A binder for this site on the bacterial mRNA interferase RelE/StbE has to suit several kinds of chemistry at once. The start of the target chain offers nonpolar side chains and exposed backbone, with acidic residues on one flank and a helical patch of mixed character on the other. The binder here is an antibody Fv, with residues numbered sequentially along each chain. Every structure and binding outcome below is computed, and none is measured.

Target: MPFEILYHPDVKLYDLQNIDKKTREKIKNVIEKRLRVAPQHYGKPLRKTLKGYWKLRVGDYRVVFKISGDEIWILGIIHRKDVY

Starting design: VH: DVQLQESGPSLVKPSQTLSLTCSVTGDSIKKRYYSWIRKFPGNRLEYMGYVYSRNSKYYNPSLKSRISITRDTSKNQYYLDLNSVTTEDTATYYCANGQLTYWGQGTLVTVSA VL: DIVLTQSPATLSVTPGNSVSLSCRASQSIDIILHWYQQKSHESPRLLIKFANQLESGIPSRFSGSGSGTDFTLSINSVETEDFGMYFCQQYYDYTVTFGGGTKLEIK

Computed backbone of the complex, before any changes:
Amino acid sequence: MPFEILYHPDVKLYDLQNIDKKTREKIKNVIEKRLRVAPQHYGKPLRKTLKGYWKLRVGDYRVVFKISGDEIWILGIIHRKDVY
Amino acid sequence: DVQLQESGPSLVKPSQTLSLTCSVTGDSIKKRYYSWIRKFPGNRLEYMGYVYSRNSKYYNPSLKSRISITRDTSKNQYYLDLNSVTTEDTATYYCANGQLTYWGQGTLVTVSA
Amino acid sequence: DIVLTQSPATLSVTPGNSVSLSCRASQSIDIILHWYQQKSHESPRLLIKFANQLESGIPSRFSGSGSGTDFTLSINSVETEDFGMYFCQQYYDYTVTFGGGTKLEIK
Repeated sequence: MPFEILYHPDVKLYDLQNIDKKTREKIKNVIEKRLRVAPQHYGKPLRKTLKGYWKLRVGDYRVVFKISGDEIWILGIIHRKDVY
Repeated sequence: DVQLQESGPSLVKPSQTLSLTCSVTGDSIKKRYYSWIRKFPGNRLEYMGYVYSRNSKYYNPSLKSRISITRDTSKNQYYLDLNSVTTEDTATYYCANGQLTYWGQGTLVTVSA
Repeated sequence: DIVLTQSPATLSVTPGNSVSLSCRASQSIDIILHWYQQKSHESPRLLIKFANQLESGIPSRFSGSGSGTDFTLSINSVETEDFGMYFCQQYYDYTVTFGGGTKLEIK
């Protein structure tokens, strides 16, 4: 059954501003189709200082998220090149 | 452990509103959502819907104009209202958690004149 | 809506034999399919989630397979307690539907 997807305000204000409209819609569609229904299946856990956080790859982007109850908080949408 | 219990009338007249309560114990409903499902005579299951917030809900399209699902977090309760019932709404009604892993015992509601 | 077609409608089996139950989706649902058991006068019980993941507390004689449109629930060496209704369920595209069910009964 689906989770509630919540976007952190900084994702809306900063991360998405650097992504064209067509790519934003594609990323949102993947989030809704995968994370909303099976976050622990499609996502991969992060380690060390980011323990408790998860990642999902969408094309050239990495989506960082957290699972809390029936909620998924989208905390970052970061271009793969900007990670390193 | 999480436990769910349906309550409400077992007999409702046609054209009236069917109102059921789901009482949840063992967890808070505050950051969770719960579902209503019904089973018709003949063993067909139908998912009815859920509500998490005003802007996060799902109602089965076959019920969209007649169904309302609400909650009261202070009472840890979830509610179903089904308007304008007919005999075709006779079914066993279940509440379940959002993942459909915990189900109530179910309550049979008969719609009859 | 995504339609789930279960076959056969009724399956008669002698305890100790193995069976397979089919669920077919009208369009691809990836692996977003669950299997439930419901015995008479009981609530549905989750058996398999995400096509092939056995739920905690469910006997290992139950298994699931498939992806896309074709899914199978297998019961190895059926026991008398296994008789009842079996439903598949999906929620892939924000809609939630159940299959029509398969009745597993003693031969």

At the outset, both antibody chains gather around the target's Met1 and Pro2. The heavy chain also meets the target's acidic Glu4, Asp70 and Glu71, while the light chain covers its stretch from Arg36 to Tyr42.

The first variant has leucine in place of heavy Tyr33, phenylalanine in place of heavy Tyr50 and arginine in place of heavy Tyr52. It comes out far behind the starting design in the prediction. Between them, the tyrosines lie against the target's Pro2, Glu4, Asp70 and Glu71 and hydrogen-bond to its Pro2 backbone, Arg36 and Glu71. The variant has no reliable modelled position on the target, and no single change can be blamed.

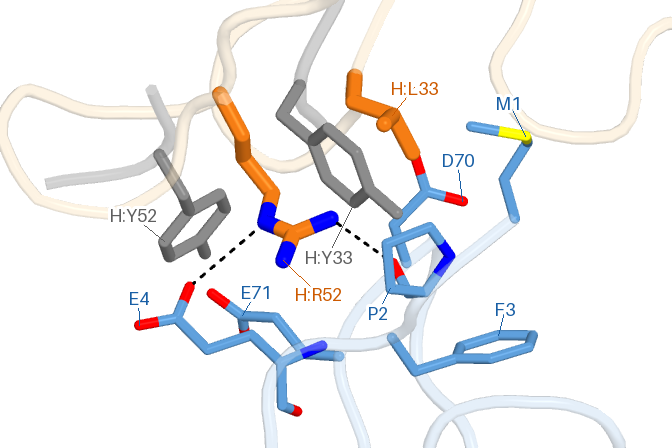
Leucine in place of heavy Tyr33 and arginine in place of heavy Tyr52, with old side chains gray, new ones orange, and target residues including Pro2, Glu4, Asp70 and Glu71 blue. Only one of the repeated predictions is pictured each time, with dashes for its possible hydrogen bonds; some don't hold up in repeat predictions, and the text doesn't count them.

With tyrosine in place of heavy Ser56, valine in place of light Asp30 and lysine in place of light Phe50, the design falls far behind in the prediction. The original residues hydrogen-bond to the target's Glu4 and Tyr42 and touch its Ala38, respectively. Disturbing both flanks together may be too much, though the new arrangement is too uncertain to read.

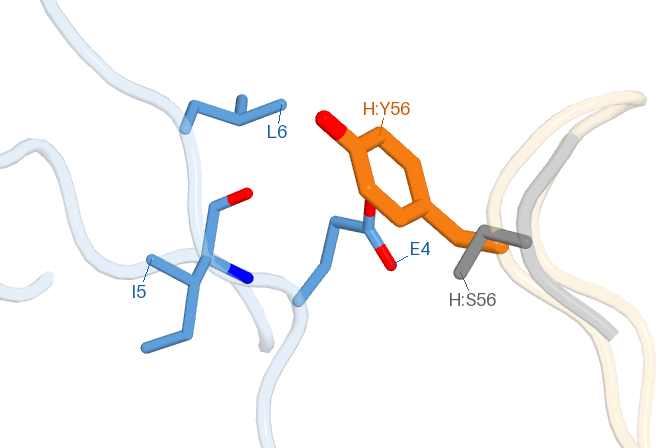
Tyrosine in place of heavy Ser56, overlaid on the earlier design's pose beside target Glu4, Ile5 and Leu6.

Leucine in place of heavy Gly98 comes out behind in the prediction. The glycine only grazes the target's Met1, and the leucine variant cannot be placed with confidence. One possibility is that the surrounding residues, as they stand, leave too little room for a large side chain.

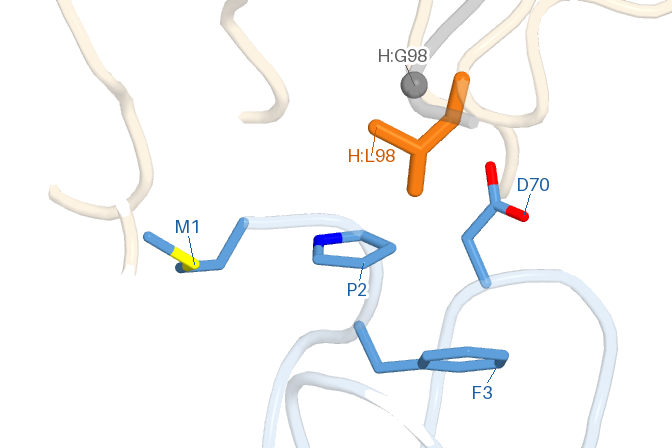
Leucine in place of heavy Gly98, near target Met1, Pro2, Phe3 and Asp70.

Next come threonine in place of light Asp30, arginine in place of light Tyr91 and histidine in place of light Tyr94. The prediction puts this variant far behind. Light Tyr91 normally nestles among the target's Met1, Pro2 and Val37, hydrogen-bonding to the backbone of Met1 and Val37. Its loss is a plausible cause, but the residues meeting target Tyr42 and Arg36 change too, and no dependable structure emerges.

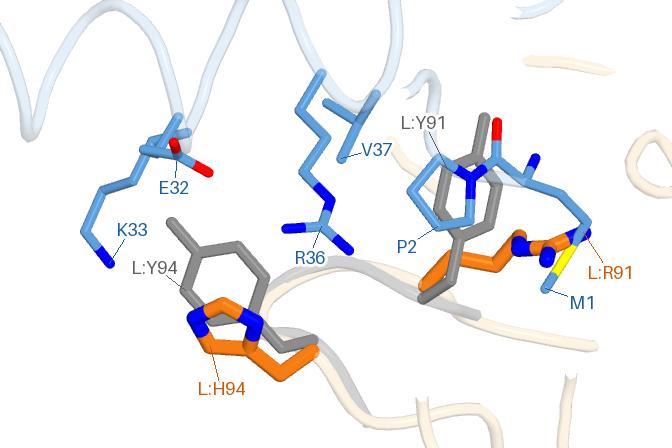
Arginine in place of light Tyr91 and histidine in place of light Tyr94, overlaid on the earlier design's pose with target Met1, Pro2, Arg36 and Val37.

Tyrosine in place of light Ile32 lands far behind in the prediction. The isoleucine rests against the target's Val37, pairing two branched hydrocarbon side chains. A longer ring with a polar tip may not fit there, although the model leaves its placement unresolved.

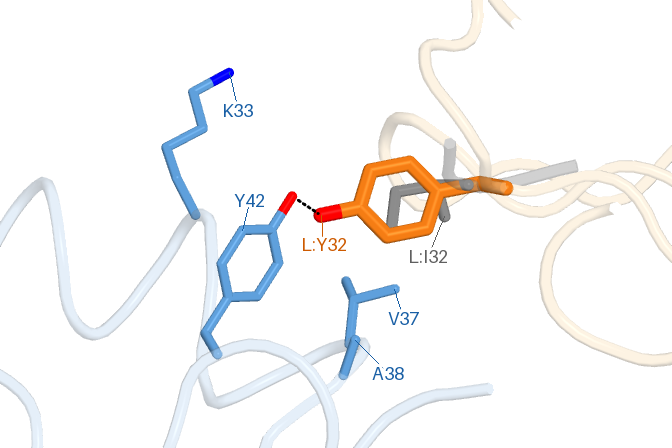
Tyrosine in place of light Ile32, among target Lys33, Val37, Ala38 and Tyr42.

Phenylalanine in place of light Tyr94 comes out about level in the prediction. The ring still lies along the target's Arg36 and now also touches its Pro2 and Val37. The hydroxyl seems dispensable in this setting, but the added contacts bring no clear benefit, and the tyrosine stays.

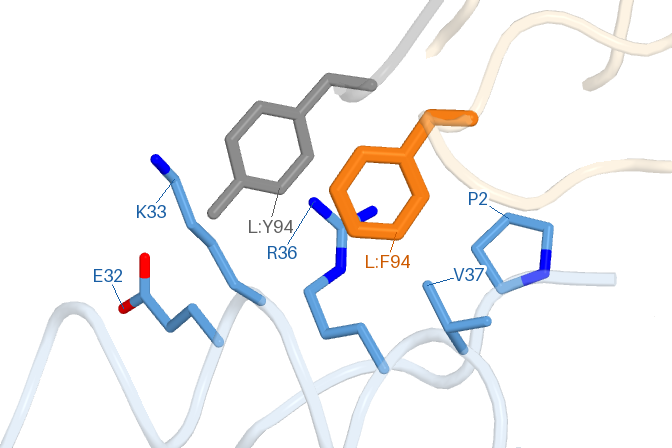
Phenylalanine in place of light Tyr94, with target Pro2, Arg36 and Val37.

Putting threonine in place of light Val96 leaves the prediction essentially unchanged. Valine sits against the target's Met1, whereas the similarly shaped but more polar threonine hardly reaches it. That particular contact appears to contribute little, and the change is not kept.

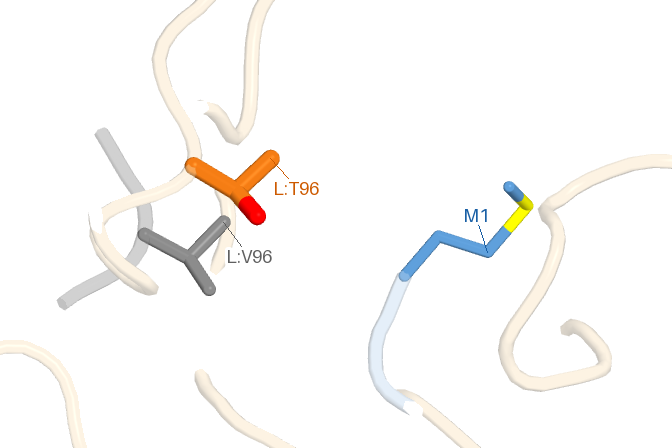
Threonine in place of light Val96, beside target Met1.

A variant with aspartate in place of heavy Ser56 roughly ties in the prediction. A hydrogen bond to the target's Glu4 gives way to a close approach of negative charges, and heavy Tyr47 loses touch with target Met1. Both look unfavorable, so the contacts do not explain the tie. The serine stays.

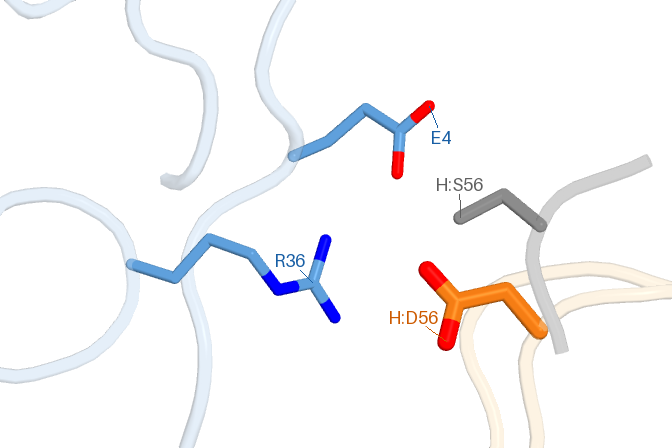
Aspartate in place of heavy Ser56, near target Glu4 and Arg36.

Alanine in place of heavy Gly98, asparagine in place of heavy Gln99 and glycine in place of light Tyr92 together come out about even in the prediction. Alanine makes fuller contact with the target's Met1, and heavy Arg32 picks up target Gly69. The other changed positions only skim the target before and after. None of these changes is carried forward.

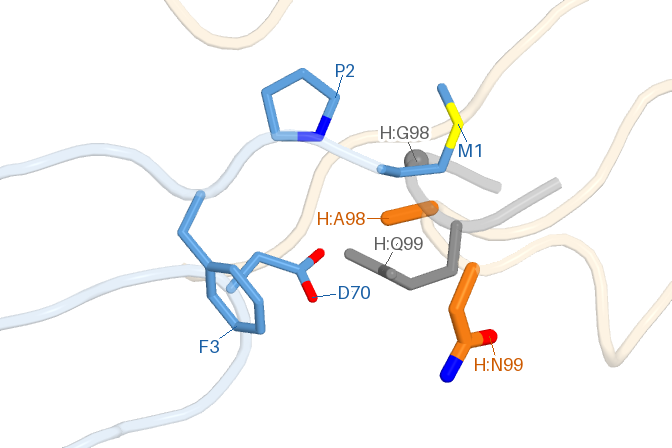
Asparagine in place of heavy Gln99 and alanine in place of heavy Gly98, with target Met1, Pro2, Phe3 and Asp70.

Another variant combines arginine in place of heavy Lys31, asparagine in place of heavy Tyr52 and leucine in place of heavy Gln99. It falls behind in the prediction. Originally, the lysine meets the target's Asp70 and Glu71, the tyrosine its Glu4 and Glu71, and the glutamine brushes its Met1, Phe3 and Asp70. Without a trustworthy model of the new complex, the cause remains open.

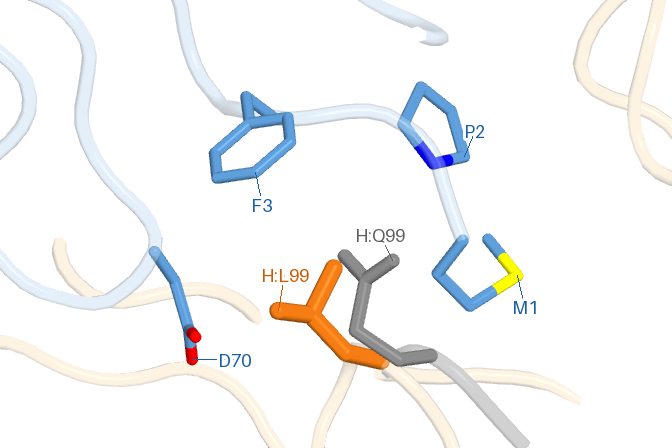
Leucine in place of heavy Gln99, near target Met1, Pro2, Phe3 and Asp70.

Asparagine in place of light Tyr92 makes no real difference to the prediction. The tyrosine has only glancing contact with the target's Lys33 and Val37, and asparagine just reaches Val37. The position looks peripheral and keeps its tyrosine.

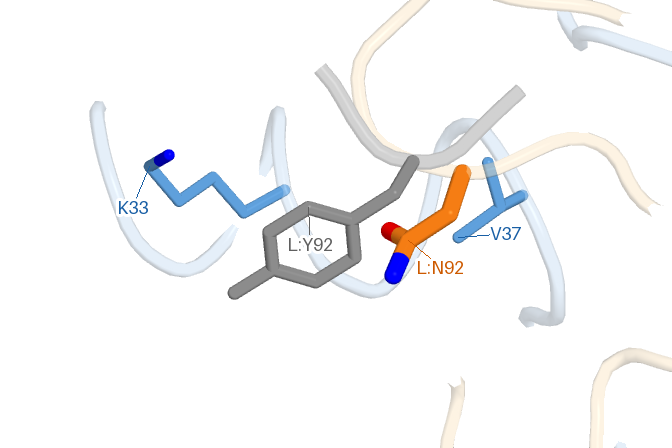
Asparagine in place of light Tyr92, beside target Lys33 and Val37.

On its own, arginine in place of heavy Lys31 comes out about level in the prediction. It keeps the contact with the target's Glu71 but loses a backbone hydrogen bond to target Asp70. This suggests that the earlier setback involving this arginine owes more to the changes at heavy 52 or 99, or to the combination. The starting design is still the best design so far.

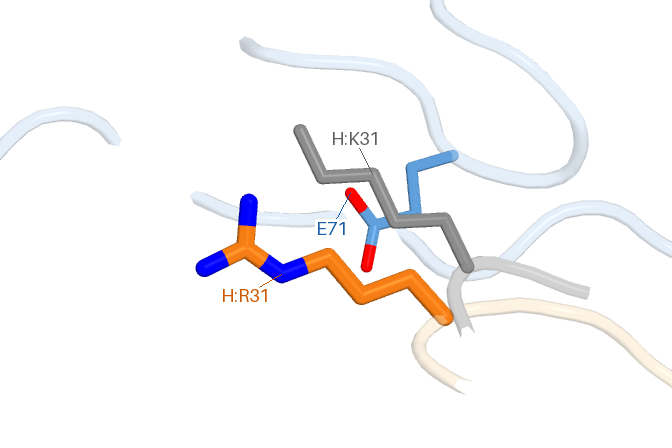
Arginine in place of heavy Lys31, beside target Glu71.

Now take glycine in place of heavy Tyr33, leucine in place of heavy Gly98 and phenylalanine in place of light Ile31. This variant comes out ahead in the prediction and becomes the best design so far. Heavy Gly33 gives up the ring's contacts with target Pro2 and Asp70 but keeps the backbone hydrogen bond to Asp70. Heavy Leu98 settles against target Met1 and Asp70. Light Phe31 spreads over target Ala38, His41 and Tyr42, where isoleucine reached only His41.

The binder also shifts. Heavy Lys31 loses its contact with target Glu71, and heavy Tyr52 trades its hydrogen bond to that residue for bonds to the backbone of target Pro2 and Phe3. Since heavy Leu98 alone is a setback, removing the ring at heavy 33 may make room for it. The gain cannot be assigned to any one change, however.

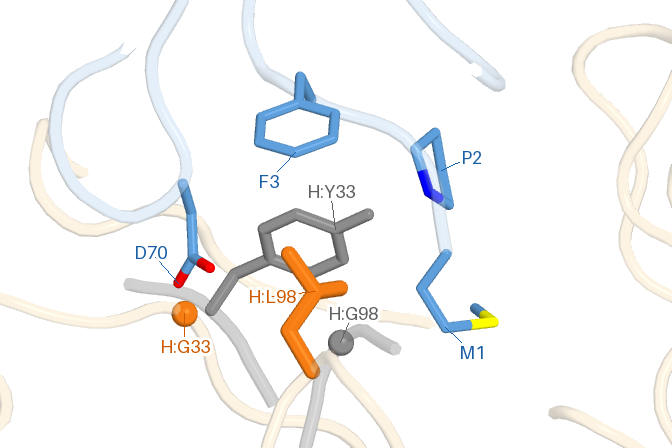
Glycine in place of heavy Tyr33 and leucine in place of heavy Gly98, with target Met1, Pro2, Phe3 and Asp70.

From this new base, glutamate in place of heavy Tyr52, alanine in place of heavy Ser53 and asparagine in place of light Tyr91 come out far behind in the prediction. The changes remove rings that hold the start of the target chain, along with the serine's hydrogen bond to target Glu71. Glutamate may also be repelled by target Glu4, but the modelled complex is too uncertain to confirm this.

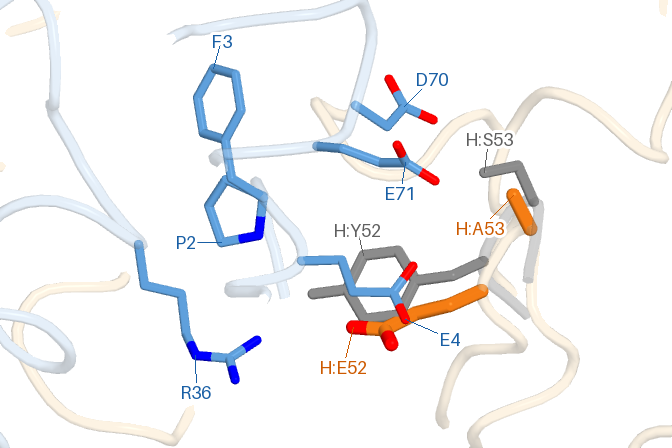
Glutamate in place of heavy Tyr52 and alanine in place of heavy Ser53, near target Pro2, Phe3, Glu4 and Glu71.

Phenylalanine in place of heavy Tyr52 moves the design ahead in the prediction and is kept. Without the hydroxyl, the hydrogen bonds to the backbone of target Pro2 and Phe3 disappear, yet the ring stays against target Phe3 and Glu4 and now presses on Pro2 as well. A buried hydroxyl must give up its bonds to water, so perhaps this one gains too little in return and a plain ring fits better.

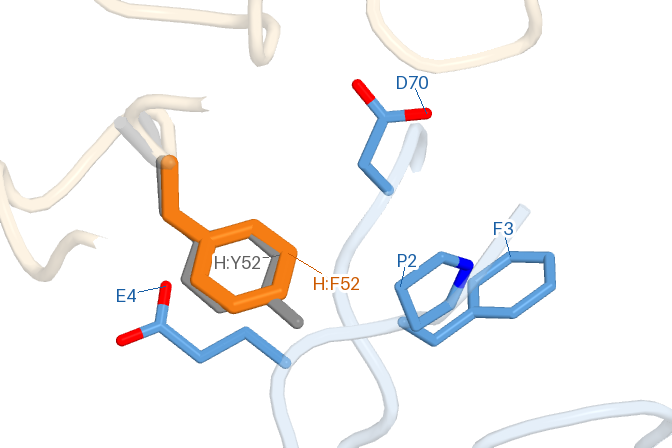
Phenylalanine in place of heavy Tyr52, with target Pro2, Phe3, Glu4 and Asp70.

With leucine in place of light Phe31, the variant drops behind the best design so far in the prediction. Phenylalanine covers the target's Ala38, His41 and Tyr42, while leucine scarcely meets His41, and light Phe50 loses its own contact with that histidine. Isoleucine also covers less of this patch, which suggests that a broad, flat ring suits it better than a branched chain.

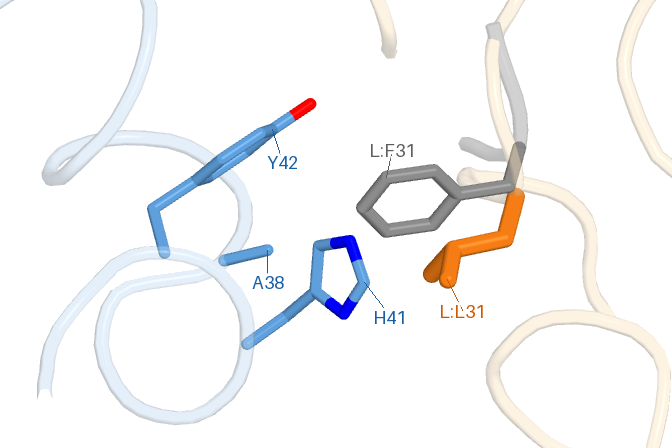
Leucine in place of light Phe31, beside target Ala38, His41 and Tyr42.

Alanine in place of heavy Tyr50 comes out behind in the prediction. The tyrosine leans on the target's Pro2, and alanine finds no lasting contact. Heavy Phe52 also slips off target Pro2 and Phe3, and heavy Leu100 off target Met1, although heavy Leu98 gains a backbone hydrogen bond to Met1. The tyrosine, which stays, seems to help hold its neighbors in position.

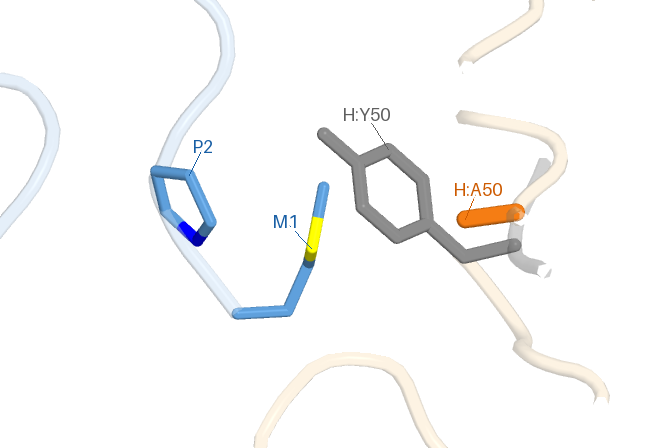
Alanine in place of heavy Tyr50, near target Met1 and Pro2.

A variant with arginine in place of heavy Gln99 pulls ahead in the prediction, and the change is kept. At this stage the glutamine hydrogen-bonds to the target's Asp70. Arginine forms a salt bridge there, hydrogen-bonds to the backbone of target Met1 and Pro2, and lies against target Met1 and Phe3. Heavy Tyr50 gains contact with Met1 too. Arginine's length and positive, hydrogen-donating tip probably let it serve the acidic loop and the exposed backbone together.

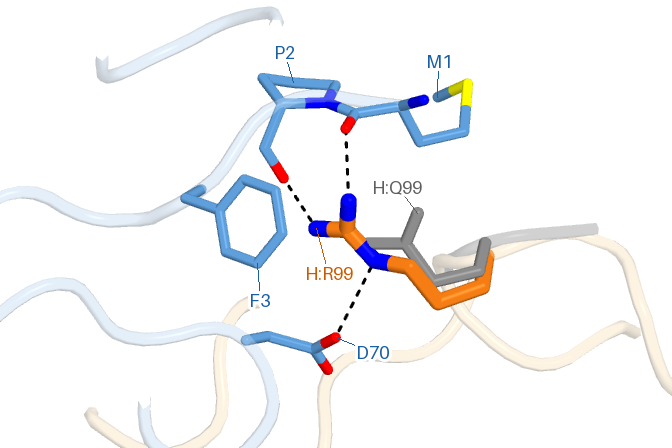
Arginine in place of heavy Gln99, among target Met1, Pro2, Phe3 and Asp70.

That variant is the best overall, and it comes out far ahead of the starting design in the prediction. It carries heavy Gly33, Phe52, Leu98 and Arg99 together with light Phe31, and its interface is modelled with confidence.

Final design: VH: DVQLQESGPSLVKPSQTLSLTCSVTGDSIKKRGYSWIRKFPGNRLEYMGYVFSRNSKYYNPSLKSRISITRDTSKNQYYLDLNSVTTEDTATYYCANLRLTYWGQGTLVTVSA VL: DIVLTQSPATLSVTPGNSVSLSCRASQSIDFILHWYQQKSHESPRLLIKFANQLESGIPSRFSGSGSGTDFTLSINSVETEDFGMYFCQQYYDYTVTFGGGTKLEIK

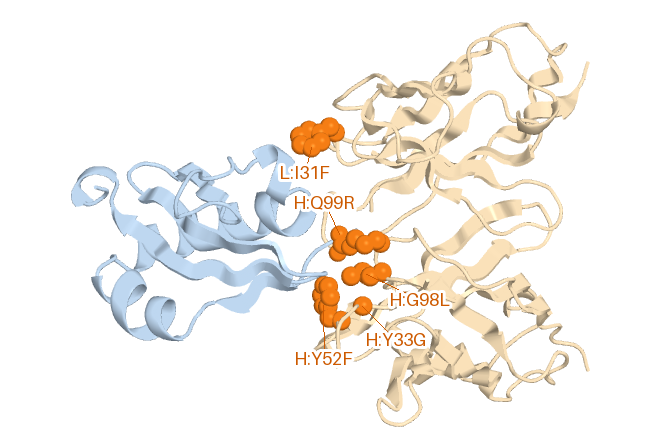
The whole final complex, with the target pale blue, the binder pale orange and the side chains that differ from the start as orange spheres.

The predictions favor a binder that encloses the target's Met1, Pro2 and Phe3 in aromatic and nonpolar side chains: heavy Tyr50, Phe52, Leu98 and Leu100, with light Tyr91. Single changes support a ring at heavy 50 and a ring without a hydroxyl at heavy 52. Leucine at heavy 98 is favored only in the company of heavy Gly33 and light Phe31, and the case for light Tyr91 rests on its contacts and on combined changes.

On the acidic flank, they favor arginine at heavy 99 opposite target Asp70, and the final model has heavy Ser53, Arg54 and Ser56 supplying polar partners for target Glu71 and Glu4. On the helical flank, they favor an aromatic face at light 31 and the more compact isoleucine at light 32. Light 92, 94 and 96 and heavy 31 and 56 tolerate the single changes tried. The things to avoid, by these predictions, are tyrosine at light 32, trimming the rings at heavy 50 or light 31, a bulky heavy 98 while heavy Tyr33 remains, and replacing several interface tyrosines at once with charged or polar residues.